Designing a minibinder against a Listeria GW domain protein

One arginine stood out on the target, a GW domain-containing glycosaminoglycan-binding protein from Listeria. It sat on a strand, where both aromatic and acidic side chains of the 88-residue starting binder met it. All structures and binding effects here were computed, not measured, and may be mistaken.

Target sequence: MEYDKAITAYSRVDTAVNNSVWTKPYRTSGYALVNPLSTYSEKNMRILREAKTASGIWYQFSVDGKTIGWVDSKALDTFYTPSMEKVLTGTRYVLPSKQNEHYYGLPVADSAIDRGPLSKFNGKALTLQREATIEGQLWYRVKDLGWVKAANLSENN

Starting binder: MEEQIKEIIKNLPDLSDLDEAILAVEAVRPQIAAVFAEKAKTSKGKDLYADAEITSNGKVYFIDLAYNPKKKEAYVEEAKVFEESEVN

The predicted pose of the binder on its target:
Amino acid sequence: MEYDKAITAYSRVDTAVNNSVWTKPYRTSGYALVNPLSTYSEKNMRILREAKTASGIWYQFSVDGKTIGWVDSKALDTFYTPSMEKVLTGTRYVLPSKQNEHYYGLPVADSAIDRGPLSKFNGKALTLQREATIEGQLWYRVKDLGWVKAANLSENN
Amino acid sequence: MEEQIKEIIKNLPDLSDLDEAILAVEAVRPQIAAVFAEKAKTSKGKDLYADAEITSNGKVYFIDLAYNPKKKEAYVEEAKVFEESEVN
Repeated sequence: MEYDKAITAYSRVDTAVNNSVWTKPYRTSGYALVNPLSTYSEKNMRILREAKTASGIWYQFSVDGKTIGWVDSKALDTFYTPSMEKVLTGTRYVLPSKQNEHYYGLPVADSAIDRGPLSKFNGKALTLQREATIEGQLWYRVKDLGWVKAANLSENN
Repeated sequence: MEEQIKEIIKNLPDLSDLDEAILAVEAVRPQIAAVFAEKAKTSKGKDLYADAEITSNGKVYFIDLAYNPKKKEAYVEEAKVFEESEVN
């Protein structure tokens, strides 16, 4: 094993893939089958670790907040990484019509990283820190809060 | 809380890359957790969050911190670095 490190990413199963999920990176000591990767088709897969072995690059992932196992990185379509983020400054306010929308730990609408409704921030000036466009959706990182879809915020109170 | 966390992080050593920034924050994790733990007394078991920024050697590091009150753990949820010129 050349390395094993924590990373941040979100991926989905590539639709043409028939790979398996393993308890450890393939052909490392004590590895065992978990289930077919197709079990997680259309799921938001949070990538927790990247490991490089003699057999390639492997991702450890979670679904719905539960760590599942390791899969060949080539079997996944990664749609979010922190490298997609850009600095943004500005002030925004929750749109009253969107107050029941939620904010998240990363720019992905995954219930496992849901931080709750925006309604508790109605009328408050929200300081922007970063932005990212993920699957065609613009998201803002609000300082000290988390990630919010830009469509849920306005420039005016 | 956020100001106390920013003060802890401001005292970190000179940083050359993101890995050093993460390691430096890990070295002061108990101090950060203590600040979160005090706020957690009034937060009814909800996770807590705070952000820090470190400017060092022409770079700005954004450190997204989280606290799990059930485990009594503070951790780096995400970290990102930009050139200082990109921030201003």

That arginine was R130, and the target's R115, R141 and K143 added more positive charge to the site. The binder faced it mainly with three strands. Each candidate was built on the current lead, initially the starting binder, and compared with it.

The first candidate was D51N+D64A+E86A. Binder D51, on the first strand, formed a salt bridge with target R141 and backbone hydrogen bonds with target D144. Binder D64, on the second strand, paired with target R130 and R141, while the binder's loop residue E86 grazed target V87. The candidate ranked lower and had no reliable pose. Losing acids opposite the arginines may have hurt, but the blame could not be assigned.

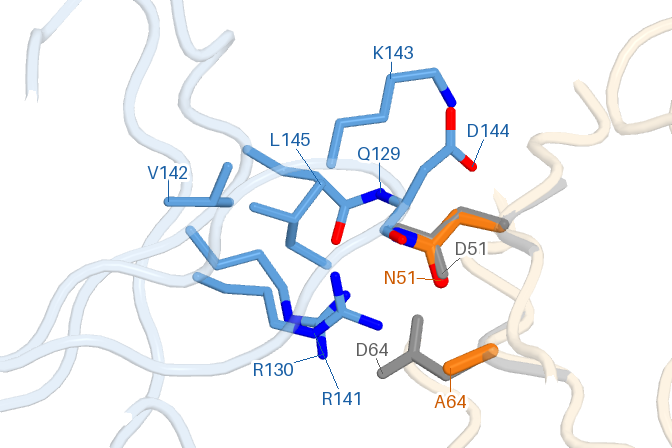
D51N+D64A overlaid on the earlier pose near target R130, R141 and D144, with old side chains gray, new ones orange and target residues blue. Only one of the repeated predictions is pictured each time, with dashes for its possible hydrogen bonds; the description keeps to bonds found in a majority of the models.

K80F changed a lysine on the binder's third strand that only brushed target P82, S83 and E85. It was predicted to destabilize the complex. No dependable pose emerged, but a rigid, nonpolar ring may have been a poor neighbor for target E85.

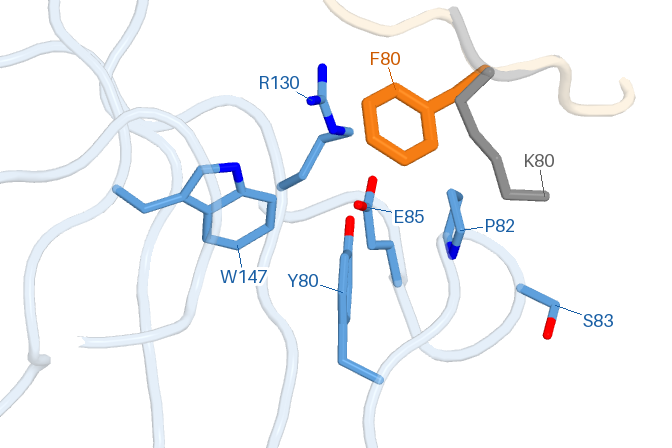
K80F overlaid on the earlier pose near target P82, S83 and E85.

F82K replaced a third-strand ring that lay against target K86, V87 and R130. The result was inferior by the score, and its placement was uncertain. Lysine presumably gave up nonpolar packing while bringing positive charge toward two basic residues.

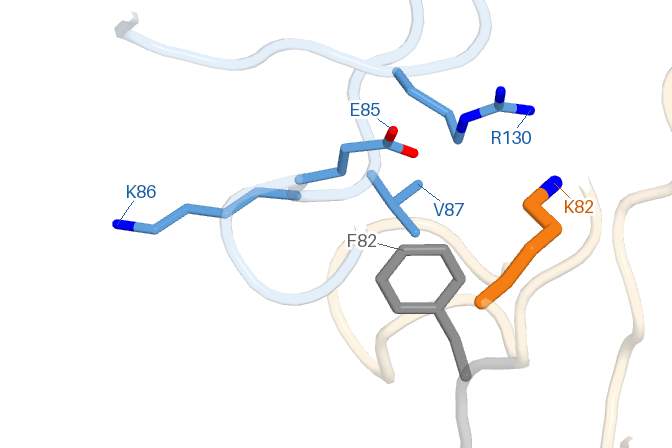
F82K overlaid on the earlier pose near target K86, V87 and R130.

A50R+D51I altered binder A50, which hardly reached target D144, and again removed the partner of target R141. This candidate was predicted to bind more weakly and did not dock convincingly. Isoleucine could not keep the salt bridge, though the added arginine may also have mattered.

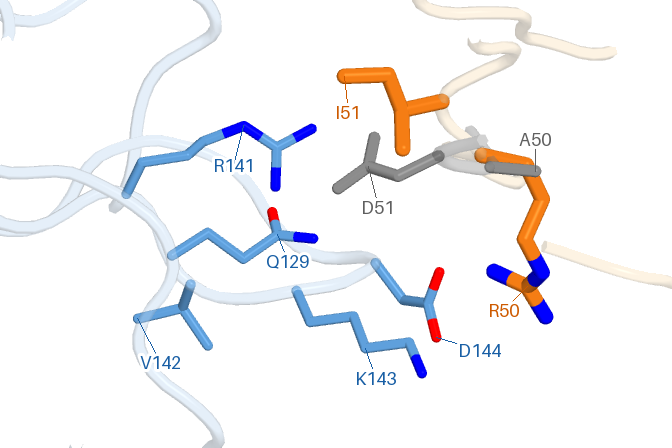
A50R+D51I near target R141, K143 and D144.

E2L changed a glutamate on the binder's first helix that rested against the like-charged target D144. The ranking was essentially unchanged, and the mutation was not kept. Leucine still touched target D144, suggesting that the repulsion had cost little.

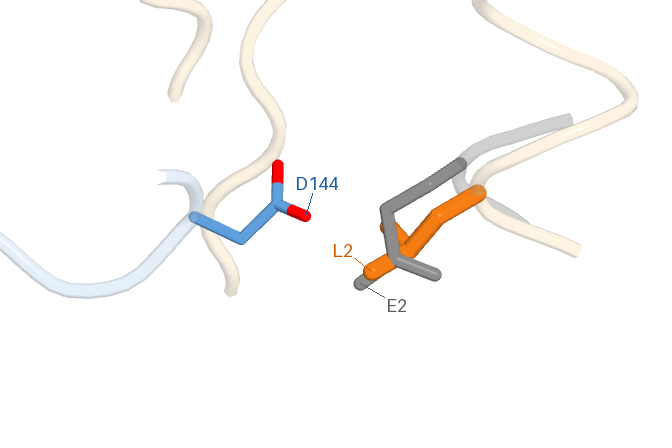
E2L beside target D144.

E2R+E53R reversed that same charge along with that of binder E53, a first-strand residue paired with target K143. The pair ranked lower, with no trustworthy pose. Any attraction to target D144 may have been outweighed by putting arginine near target K143.

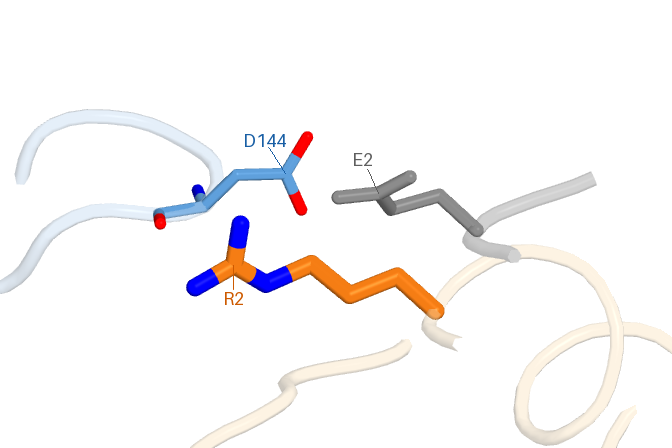
E2R beside target D144.

D64N+K80R neutralized the binder aspartate bridging target R130 and R141 and exchanged the lightly engaged lysine. It was predicted to bind much more tightly and became the current lead. Binder N64 lost the salt bridges but packed against target R141. Binder R80 formed a salt bridge with target E85, hydrogen-bonded to target Y80 and lay against target P82 and R130, despite the latter's like charge. Arginine's broad, hydrogen-bonding tip plausibly helped, although neither mutation was tested alone.

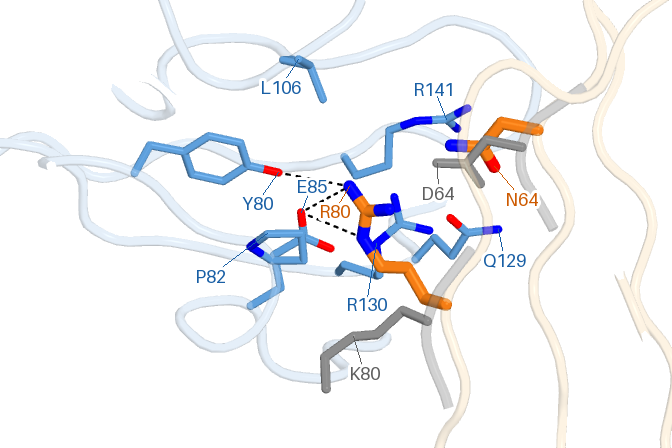
D64N+K80R among target Y80, P82, E85, R130 and R141.

F62L shrank a second-strand side chain that covered target V87, Q129 and R130. It ranked far lower and could not be placed with confidence. Leucine kept the nonpolar character, so the ring's size and flat face probably mattered.

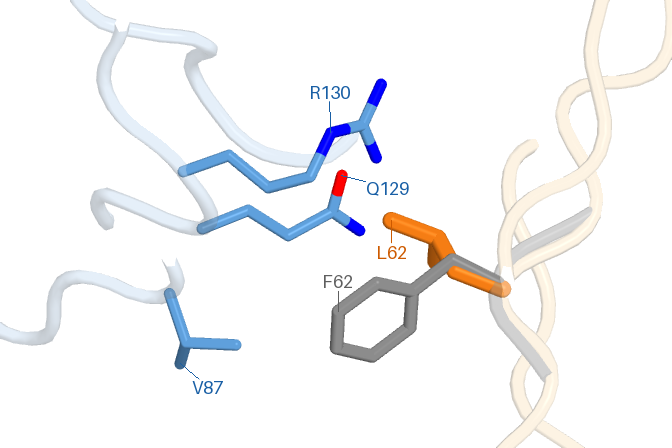
F62L overlaid on the earlier pose near target V87, Q129 and R130.

Y49E put an acid on the binder's first strand, where tyrosine had leaned on target R115. The mutation was predicted to destabilize the complex greatly, and no clear pose was found. Opposite charge apparently could not substitute for a ring lying against the arginine.

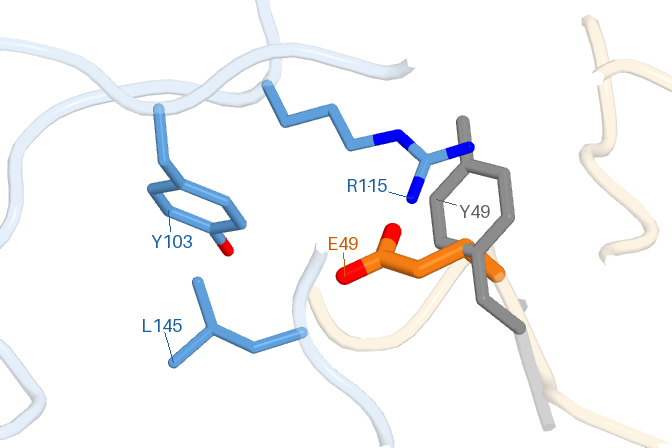
Y49E near target Y103, R115 and L145.

E77M+E86K changed the binder's third-strand glutamate that paired with target R115, plus the loop glutamate at the edge of target V87. It was far inferior by the score, with an unresolved pose. The lost salt bridge was a likely cause, but the extra positive charge could have contributed.

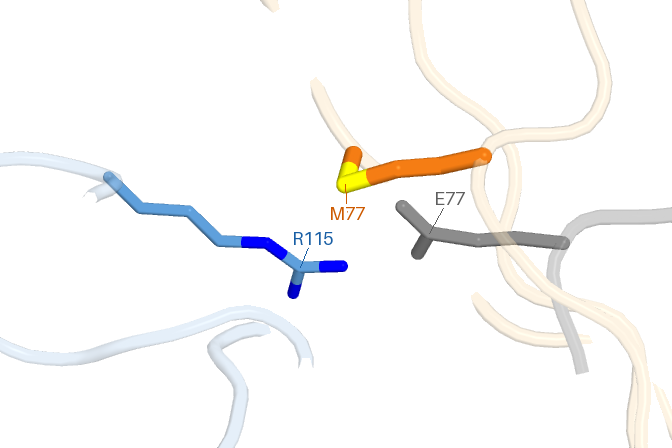
E77M beside target R115.

D51S+E77I+R80Y replaced the binder residues that formed salt bridges with target R141, R115 and E85, respectively. Predicted binding was much weaker, and no credible pose remained. None of the replacements could keep those charge pairs, and their separate effects were unknown.

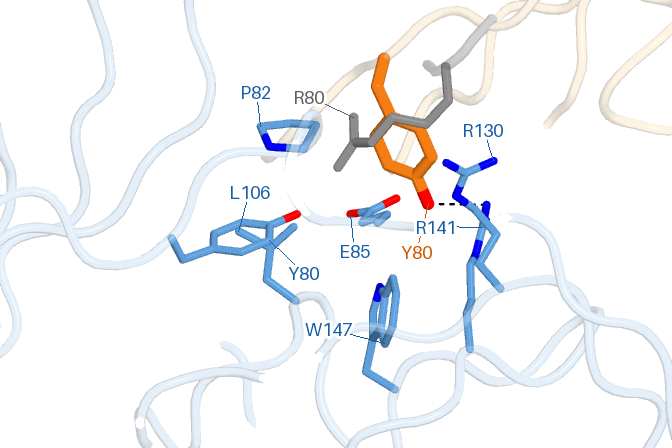
R80Y near target Y80, P82, E85 and R130.

F62V+R80E changed the binder's ring over target V87 and Q129 and its arginine paired with target E85. This ranked far lower, again without a reliable pose. Valine probably covered too little surface, as leucine seemed to, and glutamate may have repelled target E85.

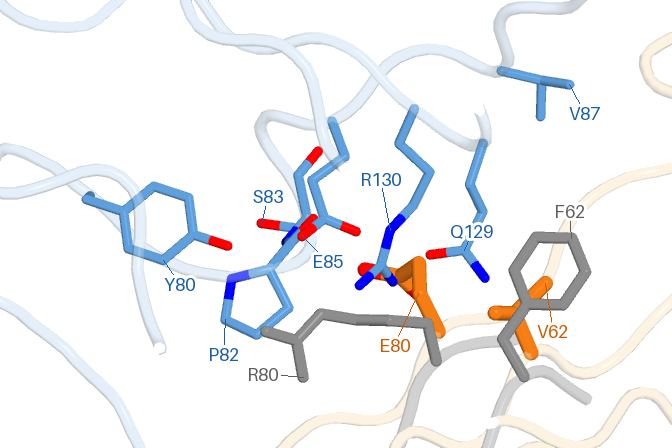
F62V+R80E near target E85, V87, Q129 and R130.

D51G removed only the binder side chain paired with target R141, beside the backbone hydrogen bonds to target D144. It was predicted to destabilize the complex severely, leaving the pose uncertain. This isolated the position and fitted the earlier losses involving N, I and S there. The acid probably mattered, though glycine may also have loosened the strand.

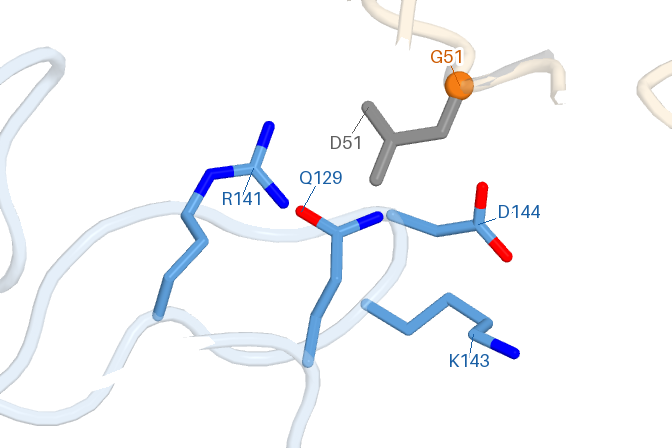
D51G overlaid on the earlier pose near target R141, K143 and D144.

R80Q took the charge off the binder residue that paired with target E85 and lay against target R130. It was superior by the score and became the current lead. Glutamine hydrogen-bonded to target E85 and the backbone of target P82. The pose shifted: binder E77 reached target G105, binder E78 hydrogen-bonded to target Y80, and binder D51 lost a backbone hydrogen bond to target D144. Glutamine may have kept useful polar contacts while avoiding repulsion from target R130.

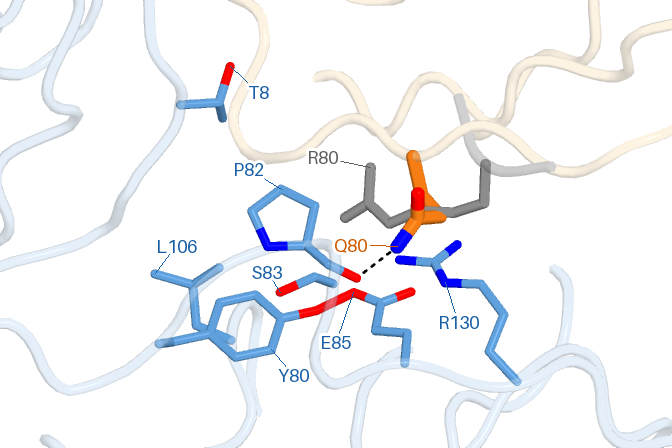
R80Q among target P82, E85 and R130.

E26L+A52V+Q80R combined changes in three parts of the binder. E26, on its second helix, had formed a salt bridge with target R46; A52, on its first strand, had no stable target contact; and Q80 had hydrogen-bonded to target P82 and E85. The combination was predicted to stabilize the complex greatly and became the current lead. In another shift of pose, binder L26 packed on target D64, while binder L18 and D19 engaged target R46 and binder E2 paired with target K143. Binder R80 regained its salt bridge to target E85 and hydrogen-bonded to target Y10. Binder V52 still made no lasting contact. Since glutamine had previously outranked arginine, the gain may have come from reseating the helix, but no mutation was isolated.

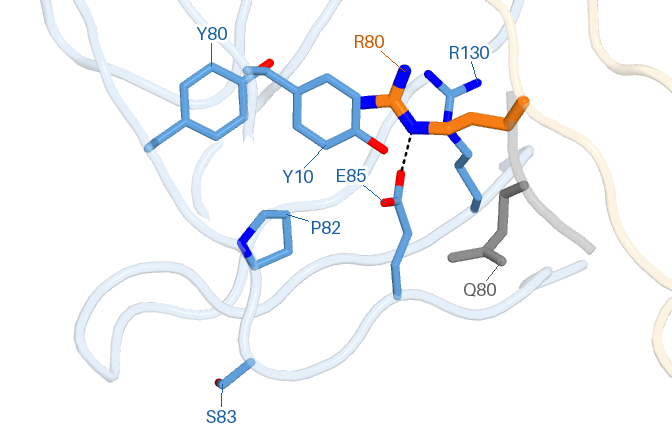
Q80R among target Y10, E85 and R130.

That candidate was the best overall. It carried E26L+A52V+D64N+K80R, ranked far higher than the start and had a confidently predicted interface.

Final binder: MEEQIKEIIKNLPDLSDLDEAILAVLAVRPQIAAVFAEKAKTSKGKDLYADVEITSNGKVYFINLAYNPKKKEAYVEEARVFEESEVN

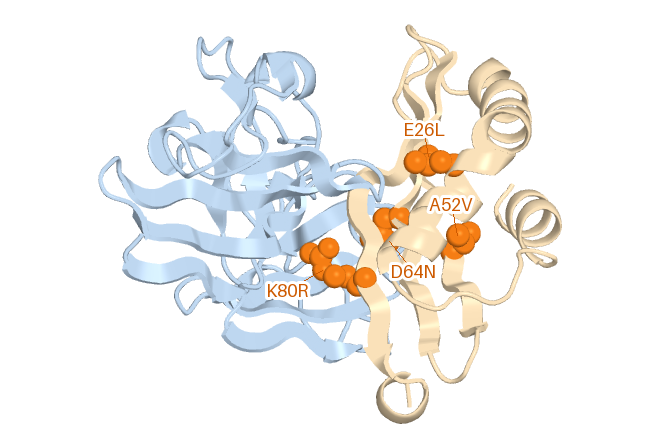
The final complex, with the target pale blue, the binder pale orange and side chains that differ from the start as orange spheres.

For this target, the predictions favored aromatic rings at binder positions 49, 62 and 82, against target R115, V87 and Q129, and K86, V87 and R130, respectively. They favored aspartate at binder 51 opposite target R141 and, less directly, glutamate at binder 77 opposite target R115. Binder E78 also paired with target R130 and R141 in the final model but was never varied. Binder 80 suited a long hydrogen-bond donor, glutamine or arginine, near target E85. Asparagine at binder 64 and leucine at binder 26, on a helix lying against target D64, G65 and K66, were supported only in combinations. The predictions argued against shrinking the rings or swapping them for charges, removing the acids at binder 51 and 77, and placing an aromatic or acidic side chain at binder 80.